The target is a transcriptional regulator from Alistipes, or possibly one domain of it.

Target sequence: MKHETSPEKRLAEWERLAEIIRRSGLSINAFALRIGLPRGENLYRIRRGANGISRDLAERIHARYPQYSIRWLLSGDEQE

Starting nanobody, with each chain numbered sequentially: QVQLVESGGGLVQTGDSLRLSCAASGRTISKISMGWFRQAPGKERELVAAISSDGLFTYYADFAKGRFTISRDNAKNMLYLRMSSLKPEDTAVYYCAAPQRPFKTLSVSGDLYWGQGTQVTVSS

Modelled complex:
């Protein structure tokens, strides 16, 4: 059985992801390519609330943009 | 600090529509998510609808889907809830809410700014 995040958590995850993309200056598709995804579909699914930020996605973002911790991406808690 | 003030509530008949407004002051809300909650007598406060700061992510509780529409006007620092096909079960105090910090979850148990609420009463 798959564990699903609440819609409130998914909205907050989109808030964080959208800010990262905005700061990058890239489109959603270009950002996806930059972090090693083949296309933007996963990110569009997060925007429409179908998915949350997976650990795999957070790791891909962190690898390219180390200023964003995996903890903050997944939970919103500030990095120490 | 942020102050949130709801308006637009009232007494209406089953099947009517209402538009609730929430005015924010103290600072702009363009960088934060927002939501509407409601609390009926003897019940716990519950999320009705939520919207991301950019307006692109919206969420509706099951009872609101197809009947309610959340929207925001960041230039006017306003949040709205258009309610249609109202039922007696929708009778409640409706609250506007926002997280005290950006990127935080809109949870009833979270650190939120709350408005004072606006009463909606739907008679048969």
């Amino acid at each position: 059985m798959k564990h699903e995040t609440s819609p409130e958590k998914r909205l907050a995850e989109w808030e964080r992801l959208a800010e990262i993309i905005r700061r990058s200056g890239l489109s959603i598709n270009a950002f996806a390519l930059r972090i090693g995804l083949p296309r933007g579909e996963n990110l569009y699914r997060i925007r429409r609330g179908a998915n949350g930020i997976s650990r795999d996605l957070a790791e891909r973002i962190h690898a390219r943009y180390p200023q964003y911790s995996i903890r903050w991406l997944l939970s919103g808690d500030e990095q120490e | 600090q942020v102050q949130l003030v709801e308006s637009g509530g009232g007494l209406v008949q089953t099947g009517d529509s209402l538009r609730l407004s929430c005015a924010a002051s103290g600072r702009t809300i363009s960088k934060i998510s927002m939501g509407w909650f409601r609390q009926a007598p003897g019940k716990e406060r519950e999320l009705v609808a939520a919207i991301s700061s950019d307006g692109l992510f919206t969420y509706y509780a099951d009872f609101a889907k197809g009947r309610f529409t959340i929207s925001r006007d960041n230039a006017k620092n306003m949040l709205y809830l258009r309610m249609s096909s109202l039922k007696p079960e929708d009778t409640a105090v409706y609250y506007c809410a926002a997280p005290q910090r950006p990127f935080k979850t809109l949870s009833v148990s979270g650190d939120l700014y709350w408005g004072q609420g606006t009463q909606v009463t739907v008679s048969s």

All structures and binding outcomes here are computed predictions, and none has been measured.

## Trial 1: Positions 33, 51, 59 and 103

The nanobody received S33F in CDR1, I51W and Y59N in CDR2, and F103V in CDR3. The modelled interaction became far weaker. The variant could not be placed reliably on the target, so only the old contacts offer clues. F103 had rested against the target's E15, R16, E19 and W72, a surface that valine probably could not cover. Bulky rings at 33 and 51 may also have crowded the area around target E15 and L11, while Y59N removed the ring beside target P7.

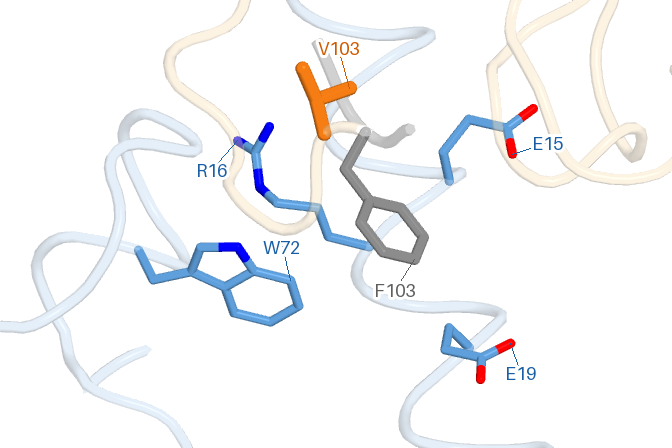
F103V laid onto the earlier pose near E15, R16, E19 and W72, with the old side chain gray, the new one orange and target residues blue. Throughout, dashed lines are the polar contacts of just the one model drawn; the discussion ignores those that don't recur across predictions.

## Trial 2: Positions 57 and 106

F57S in CDR2 and L106Y in CDR3 came out far behind the starting design in the prediction. Again, no dependable complex emerged. F57 had lain against the target's R10, L11, W14 and G49, whereas L106 only grazed target E8. Losing a large hydrophobic ring is a plausible cause, although the two substitutions were not separated.

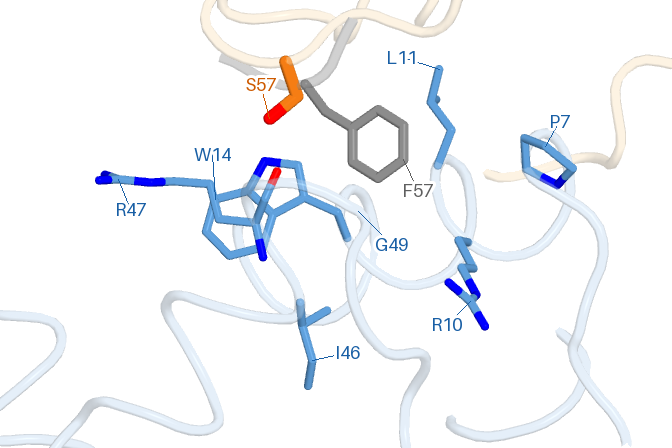
F57S overlaid on the earlier pose, near target R10, L11, W14 and G49.

## Trial 3: Positions 59 and 102

With Y59A in CDR2 and P102R in CDR3, the modelled interaction got stronger. Proline had made no lasting target contact, but arginine formed a salt bridge with target E19, despite the nearby positive charges of target R22 and R23. Alanine still touched target P7. Elsewhere, the binder's F57 gained contact with target R47, and its K104 lost a hydrogen bond to the backbone of target G76. The new charge pair is the likeliest source of the gain, though it was not tested alone. Both substitutions entered the baseline.

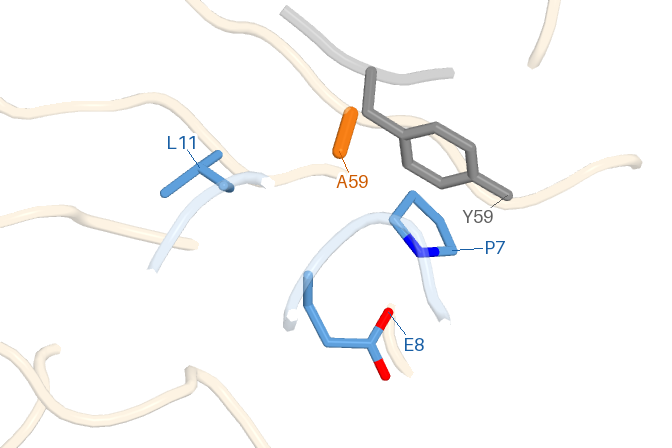
Y59A beside target P7, E8 and L11.

## Trial 4: Positions 50 and 102

A50M in CDR2, paired with R102H, weakened the predicted interaction. Methionine reached the target's P7, E8 and L11, much more surface than alanine had. Histidine, shorter and mostly uncharged, gave up the salt bridge to target E19. The binder's D54 gained a salt bridge with target R47, but both D54 and F57 lost their contacts with target W14. The added contacts apparently did not repay these losses.

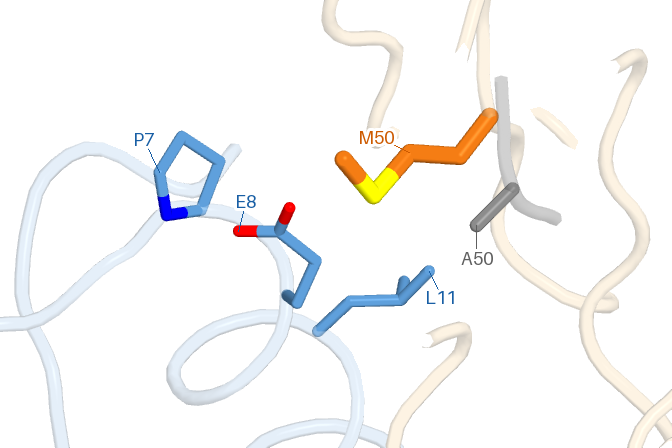
A50M with target P7, E8 and L11.

## Trial 5: Positions 32 and 56

I32L in CDR1 and L56F in CDR2 left the prediction about level with the baseline. Residue 32 still only brushed target E15, and phenylalanine leaned on target R47 as leucine had. Either hydrophobic side chain can lie along an arginine, which may explain the tolerance. Neither substitution was kept at this stage.

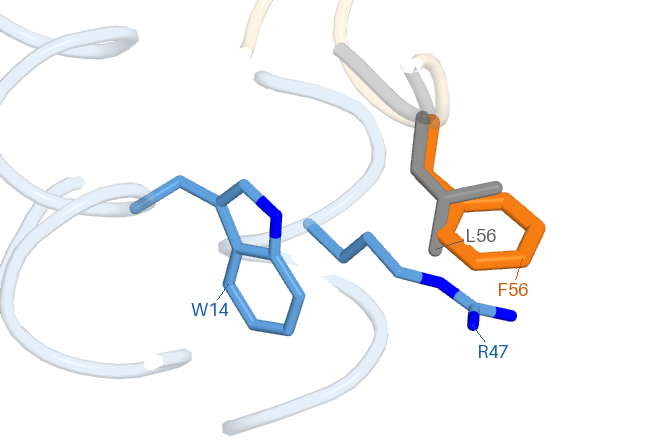
L56F near target W14 and R47.

## Trial 6: Positions 32, 33, 57 and 104

This trial combined I32Y and S33I in CDR1 with F57L and, in CDR3, K104R. It came out behind in the prediction. Leucine at 57 kept the target's L11 and W14 but lost R10, R47 and G49, and the binder's D54 lost its hydrogen bond to target W14. Isoleucine at 33 settled against target L11, A12 and E15, while Y32 made no persistent contact. R104 kept the salt bridge to target D77 and added a hydrogen bond to the G76 backbone. The thinner coverage around residue 57 may have outweighed those gains.

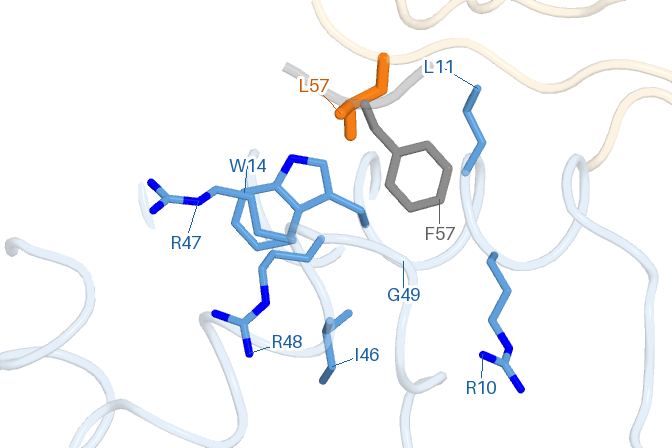
F57L among target R10, L11, W14, R47 and G49.

## Trial 7: Positions 32, 56, 58 and 59

I32L and L56F returned, joined in CDR2 by T58I and A59Y. The variant came out ahead in the prediction. The substituted positions barely changed their contacts: I58 stayed clear of the target, and the restored tyrosine touched target P7 as alanine had. Elsewhere, the binder's S33 gained contact with target L11 as S52 lost it, K104 recovered its hydrogen bond to target G76, and R102 no longer sat near target R22.

Because I32L and L56F had been neutral as a pair, the gain probably involved T58I or A59Y, perhaps through a subtle repositioning of CDR2. All four substitutions were carried into the new baseline.

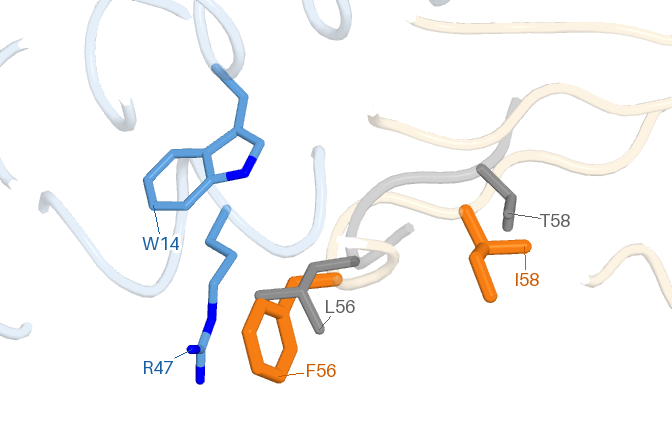
L56F and T58I, shown with target W14 and R47.

## Trial 8: Positions 103 and 104

Two conservative CDR3 substitutions, F103Y and K104R, made the modelled interaction weaker. Tyrosine preserved the contacts of phenylalanine, including the backbone hydrogen bond to target R16. Arginine exchanged a hydrogen bond to target G76 for a salt bridge with D77. These contacts do not clearly explain the decline.

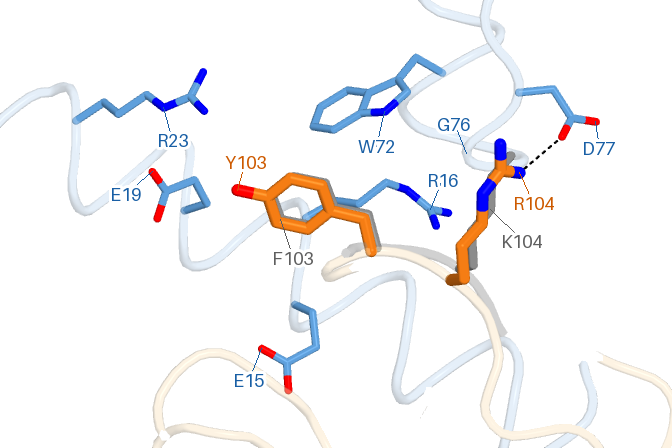
F103Y and K104R near target R16, E19, W72, G76 and D77.

## Trial 9: Positions 53, 59, 103 and 105

S53N and Y59I in CDR2 came with F103H and T105N in CDR3, and the predicted interaction weakened sharply. Serine at 53 had hydrogen-bonded to target E15 through both backbone and side chain; asparagine kept only the backbone bond. The smaller, more polar histidine no longer reached target E19 or W72. N105 retained target E8 and K9, and I59 added E8 and L11, but that apparently could not offset the losses.

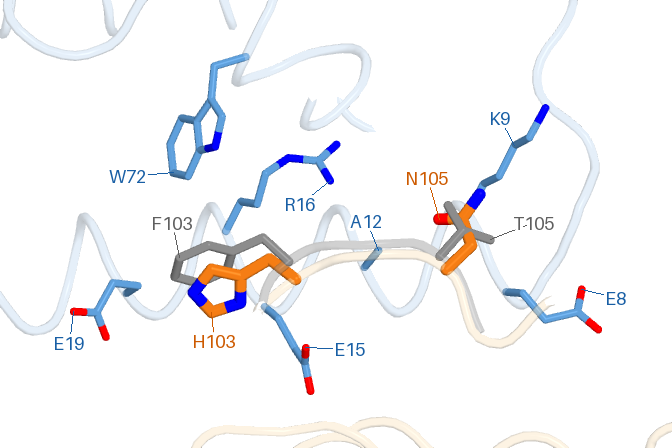
F103H and T105N with target E8, K9, E15, R16, E19 and W72.

## Trial 10: Positions 53, 57, 105 and 106

The combination of S53R, F57A, T105A and L106K fell far behind the baseline in the prediction. Its placement on the target was too uncertain to read new contacts. It removed the serine hydroxyl bonded to target E15, the ring beside target L11 and W14, and much of the side chain touching target E8 and K9. Any of these could have contributed, as could the added positive charges.

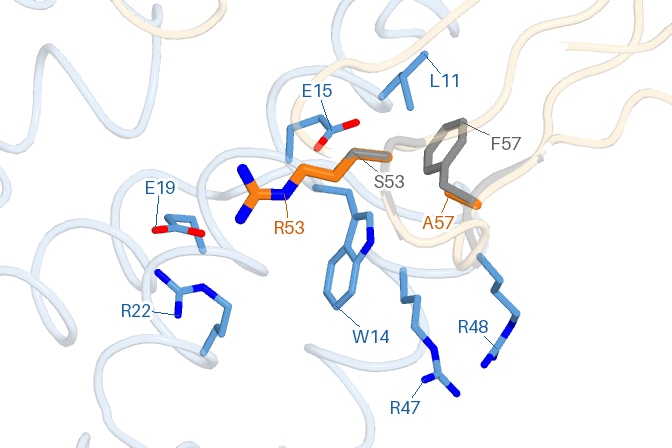
F57A and S53R laid onto the earlier pose, near target L11, W14, E15 and R22.

## Trial 11: Positions 28, 29, 33 and 56

T28S, I29V and S33A in CDR1, together with F56G, gave a weaker modelled interaction. Positions 28 and 29 stayed off the interface. Alanine at 33 still touched target L11 and E15, but the backbone hydrogen bond to E15 disappeared. Glycine at 56 only skimmed target R47, removing a hydrophobic contact and possibly loosening CDR2. The variant trailed even with a new salt bridge from the binder's D54 to target R47.

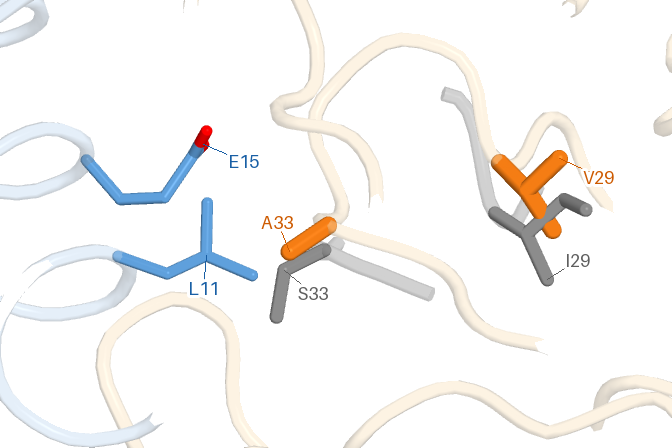
S33A and I29V, shown with target L11 and E15.

## Trial 12: Positions 32 and 52

After L32F in CDR1 and S52H in CDR2, the modelled interaction was much weaker. Residue 32 remained peripheral, while histidine pressed against the target's L11, W14 and E15, which serine had only grazed. The neighboring S53 lost its hydrogen bonds to target E15, although S33 gained one. The larger side chain probably pushed S53 out of position, a reminder that more contact can mean a poorer fit.

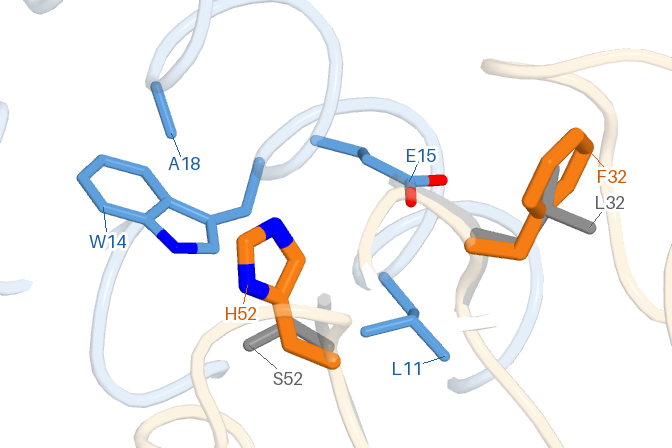
S52H and L32F with target L11, W14, E15 and A18.

## Trial 13: Positions 54 and 106

D54Y in CDR2 and L106Y in CDR3 put the design far behind in the prediction. Tyrosine at 54 lay against target R22, giving up the aspartate's hydrogen bond to target W14. Y106 made fuller contact with target E8 and L11, yet the binder's S33 and K104 lost hydrogen bonds and F57 lost contact with target R47. Such scattered changes suggest that the added bulk shifted the interface.

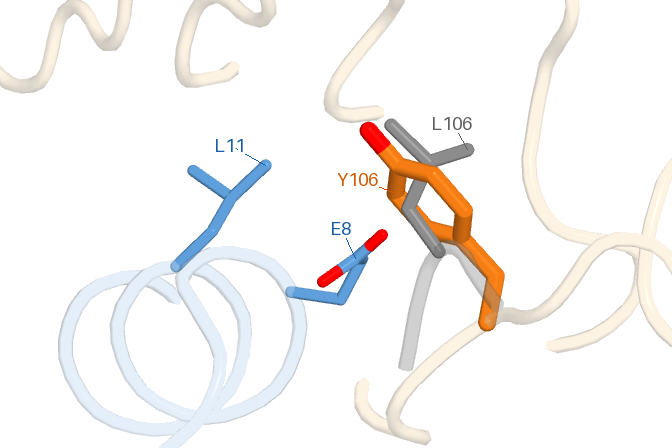
L106Y beside target E8 and L11.

## Trial 14: Positions 56 and 103

The predicted interaction got weaker with F56Q and F103G. Glutamine still lay against target R47. Glycine kept the backbone hydrogen bond to target R16 but had no side chain to cover E15, R16, E19 and W72, which probably accounts for much of the decline. The binder's S33 and F57 also lost contact with target L11 and R47, respectively.

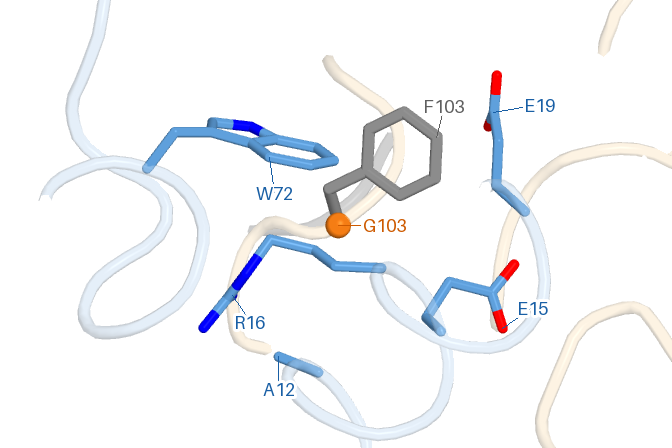
F103G near target E15, R16, E19 and W72.

## Trial 15: Positions 52, 102, 103 and 105

S52G joined three CDR3 substitutions, R102I, F103M and T105K, and the prediction placed the variant far behind. Isoleucine could not form the salt bridge with target E19. Methionine touched the same target residues as phenylalanine, but the backbone hydrogen bond to R16 was gone. The contacts at 52 and 105 changed little. The binder's D54 again traded target W14 for R47, so the loss of several polar contacts is a reasonable explanation.

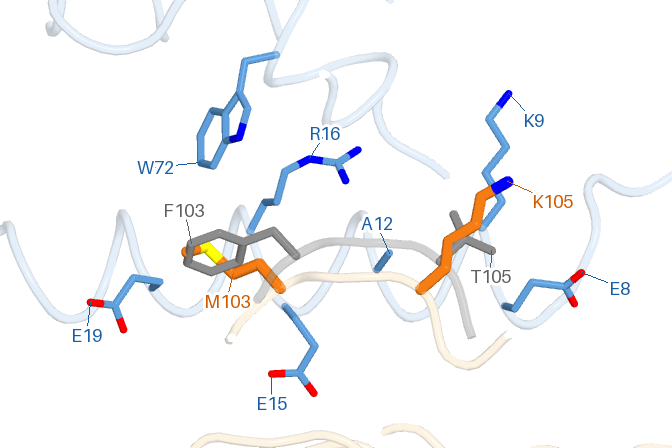
F103M and T105K with target E8, K9, E15, R16, E19 and W72.

## Trial 16: Positions 33, 52, 57 and 103

S33N, S52N, F57L and F103E together made the modelled interaction far weaker. No trustworthy bound arrangement was found. Both central phenylalanines were gone, and two small serines had grown. In the old pose, glutamate at 103 would also have faced target E15 and E19, where repulsion seems likely.

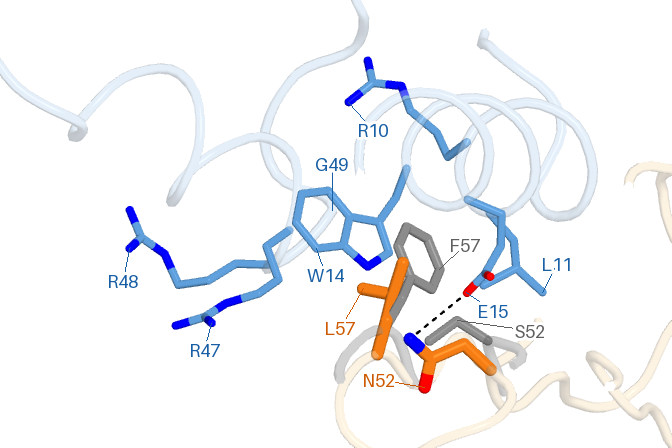
F57L and S52N overlaid on the earlier pose, near target L11, W14, E15 and R47.

## The resulting design

The best design was the baseline from trial 7, which differed from the start by I32L, L56F, T58I and P102R. It came out far ahead of the starting nanobody in the prediction, and its interface was modelled with confidence.

Final sequence: QVQLVESGGGLVQTGDSLRLSCAASGRTISKLSMGWFRQAPGKERELVAAISSDGFFIYYADFAKGRFTISRDNAKNMLYLRMSSLKPEDTAVYYCAAPQRRFKTLSVSGDLYWGQGTQVTVSS

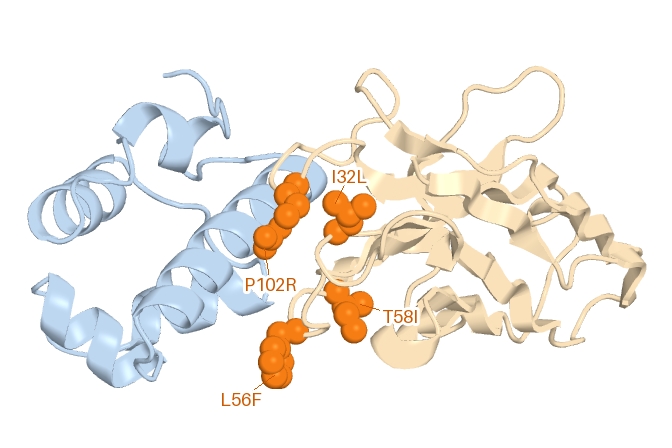
The final complex, with the target pale blue, the binder pale orange and side chains that differ from the start as orange spheres.

## What this target wants from a binder

The predictions favor phenylalanine at two binder positions: 57, against the target's R10, L11, W14, R47 and G49, and 103, against its E15, R16, E19 and W72. Every variant replacing either one fell behind, although each carried other substitutions too.

Around those rings, they favor precise polar contacts: small serines at 33 and 53 bonding to target E15, aspartate at 54 bonding to target W14, and arginine at 102 pairing with target E19. At the edges, the preferred design had a hydrophobic residue at 56 against target R47, Y59 on target P7, K104 at the backbone of target G76, and T105 and framework L47 by target E8.

The predictions argue against extra bulk at 33, 52, 54 and 106, and against trading the hydrogen bonds to target W14 and E15 for new contacts elsewhere. A larger footprint or another salt bridge did not by itself make a variant come out ahead.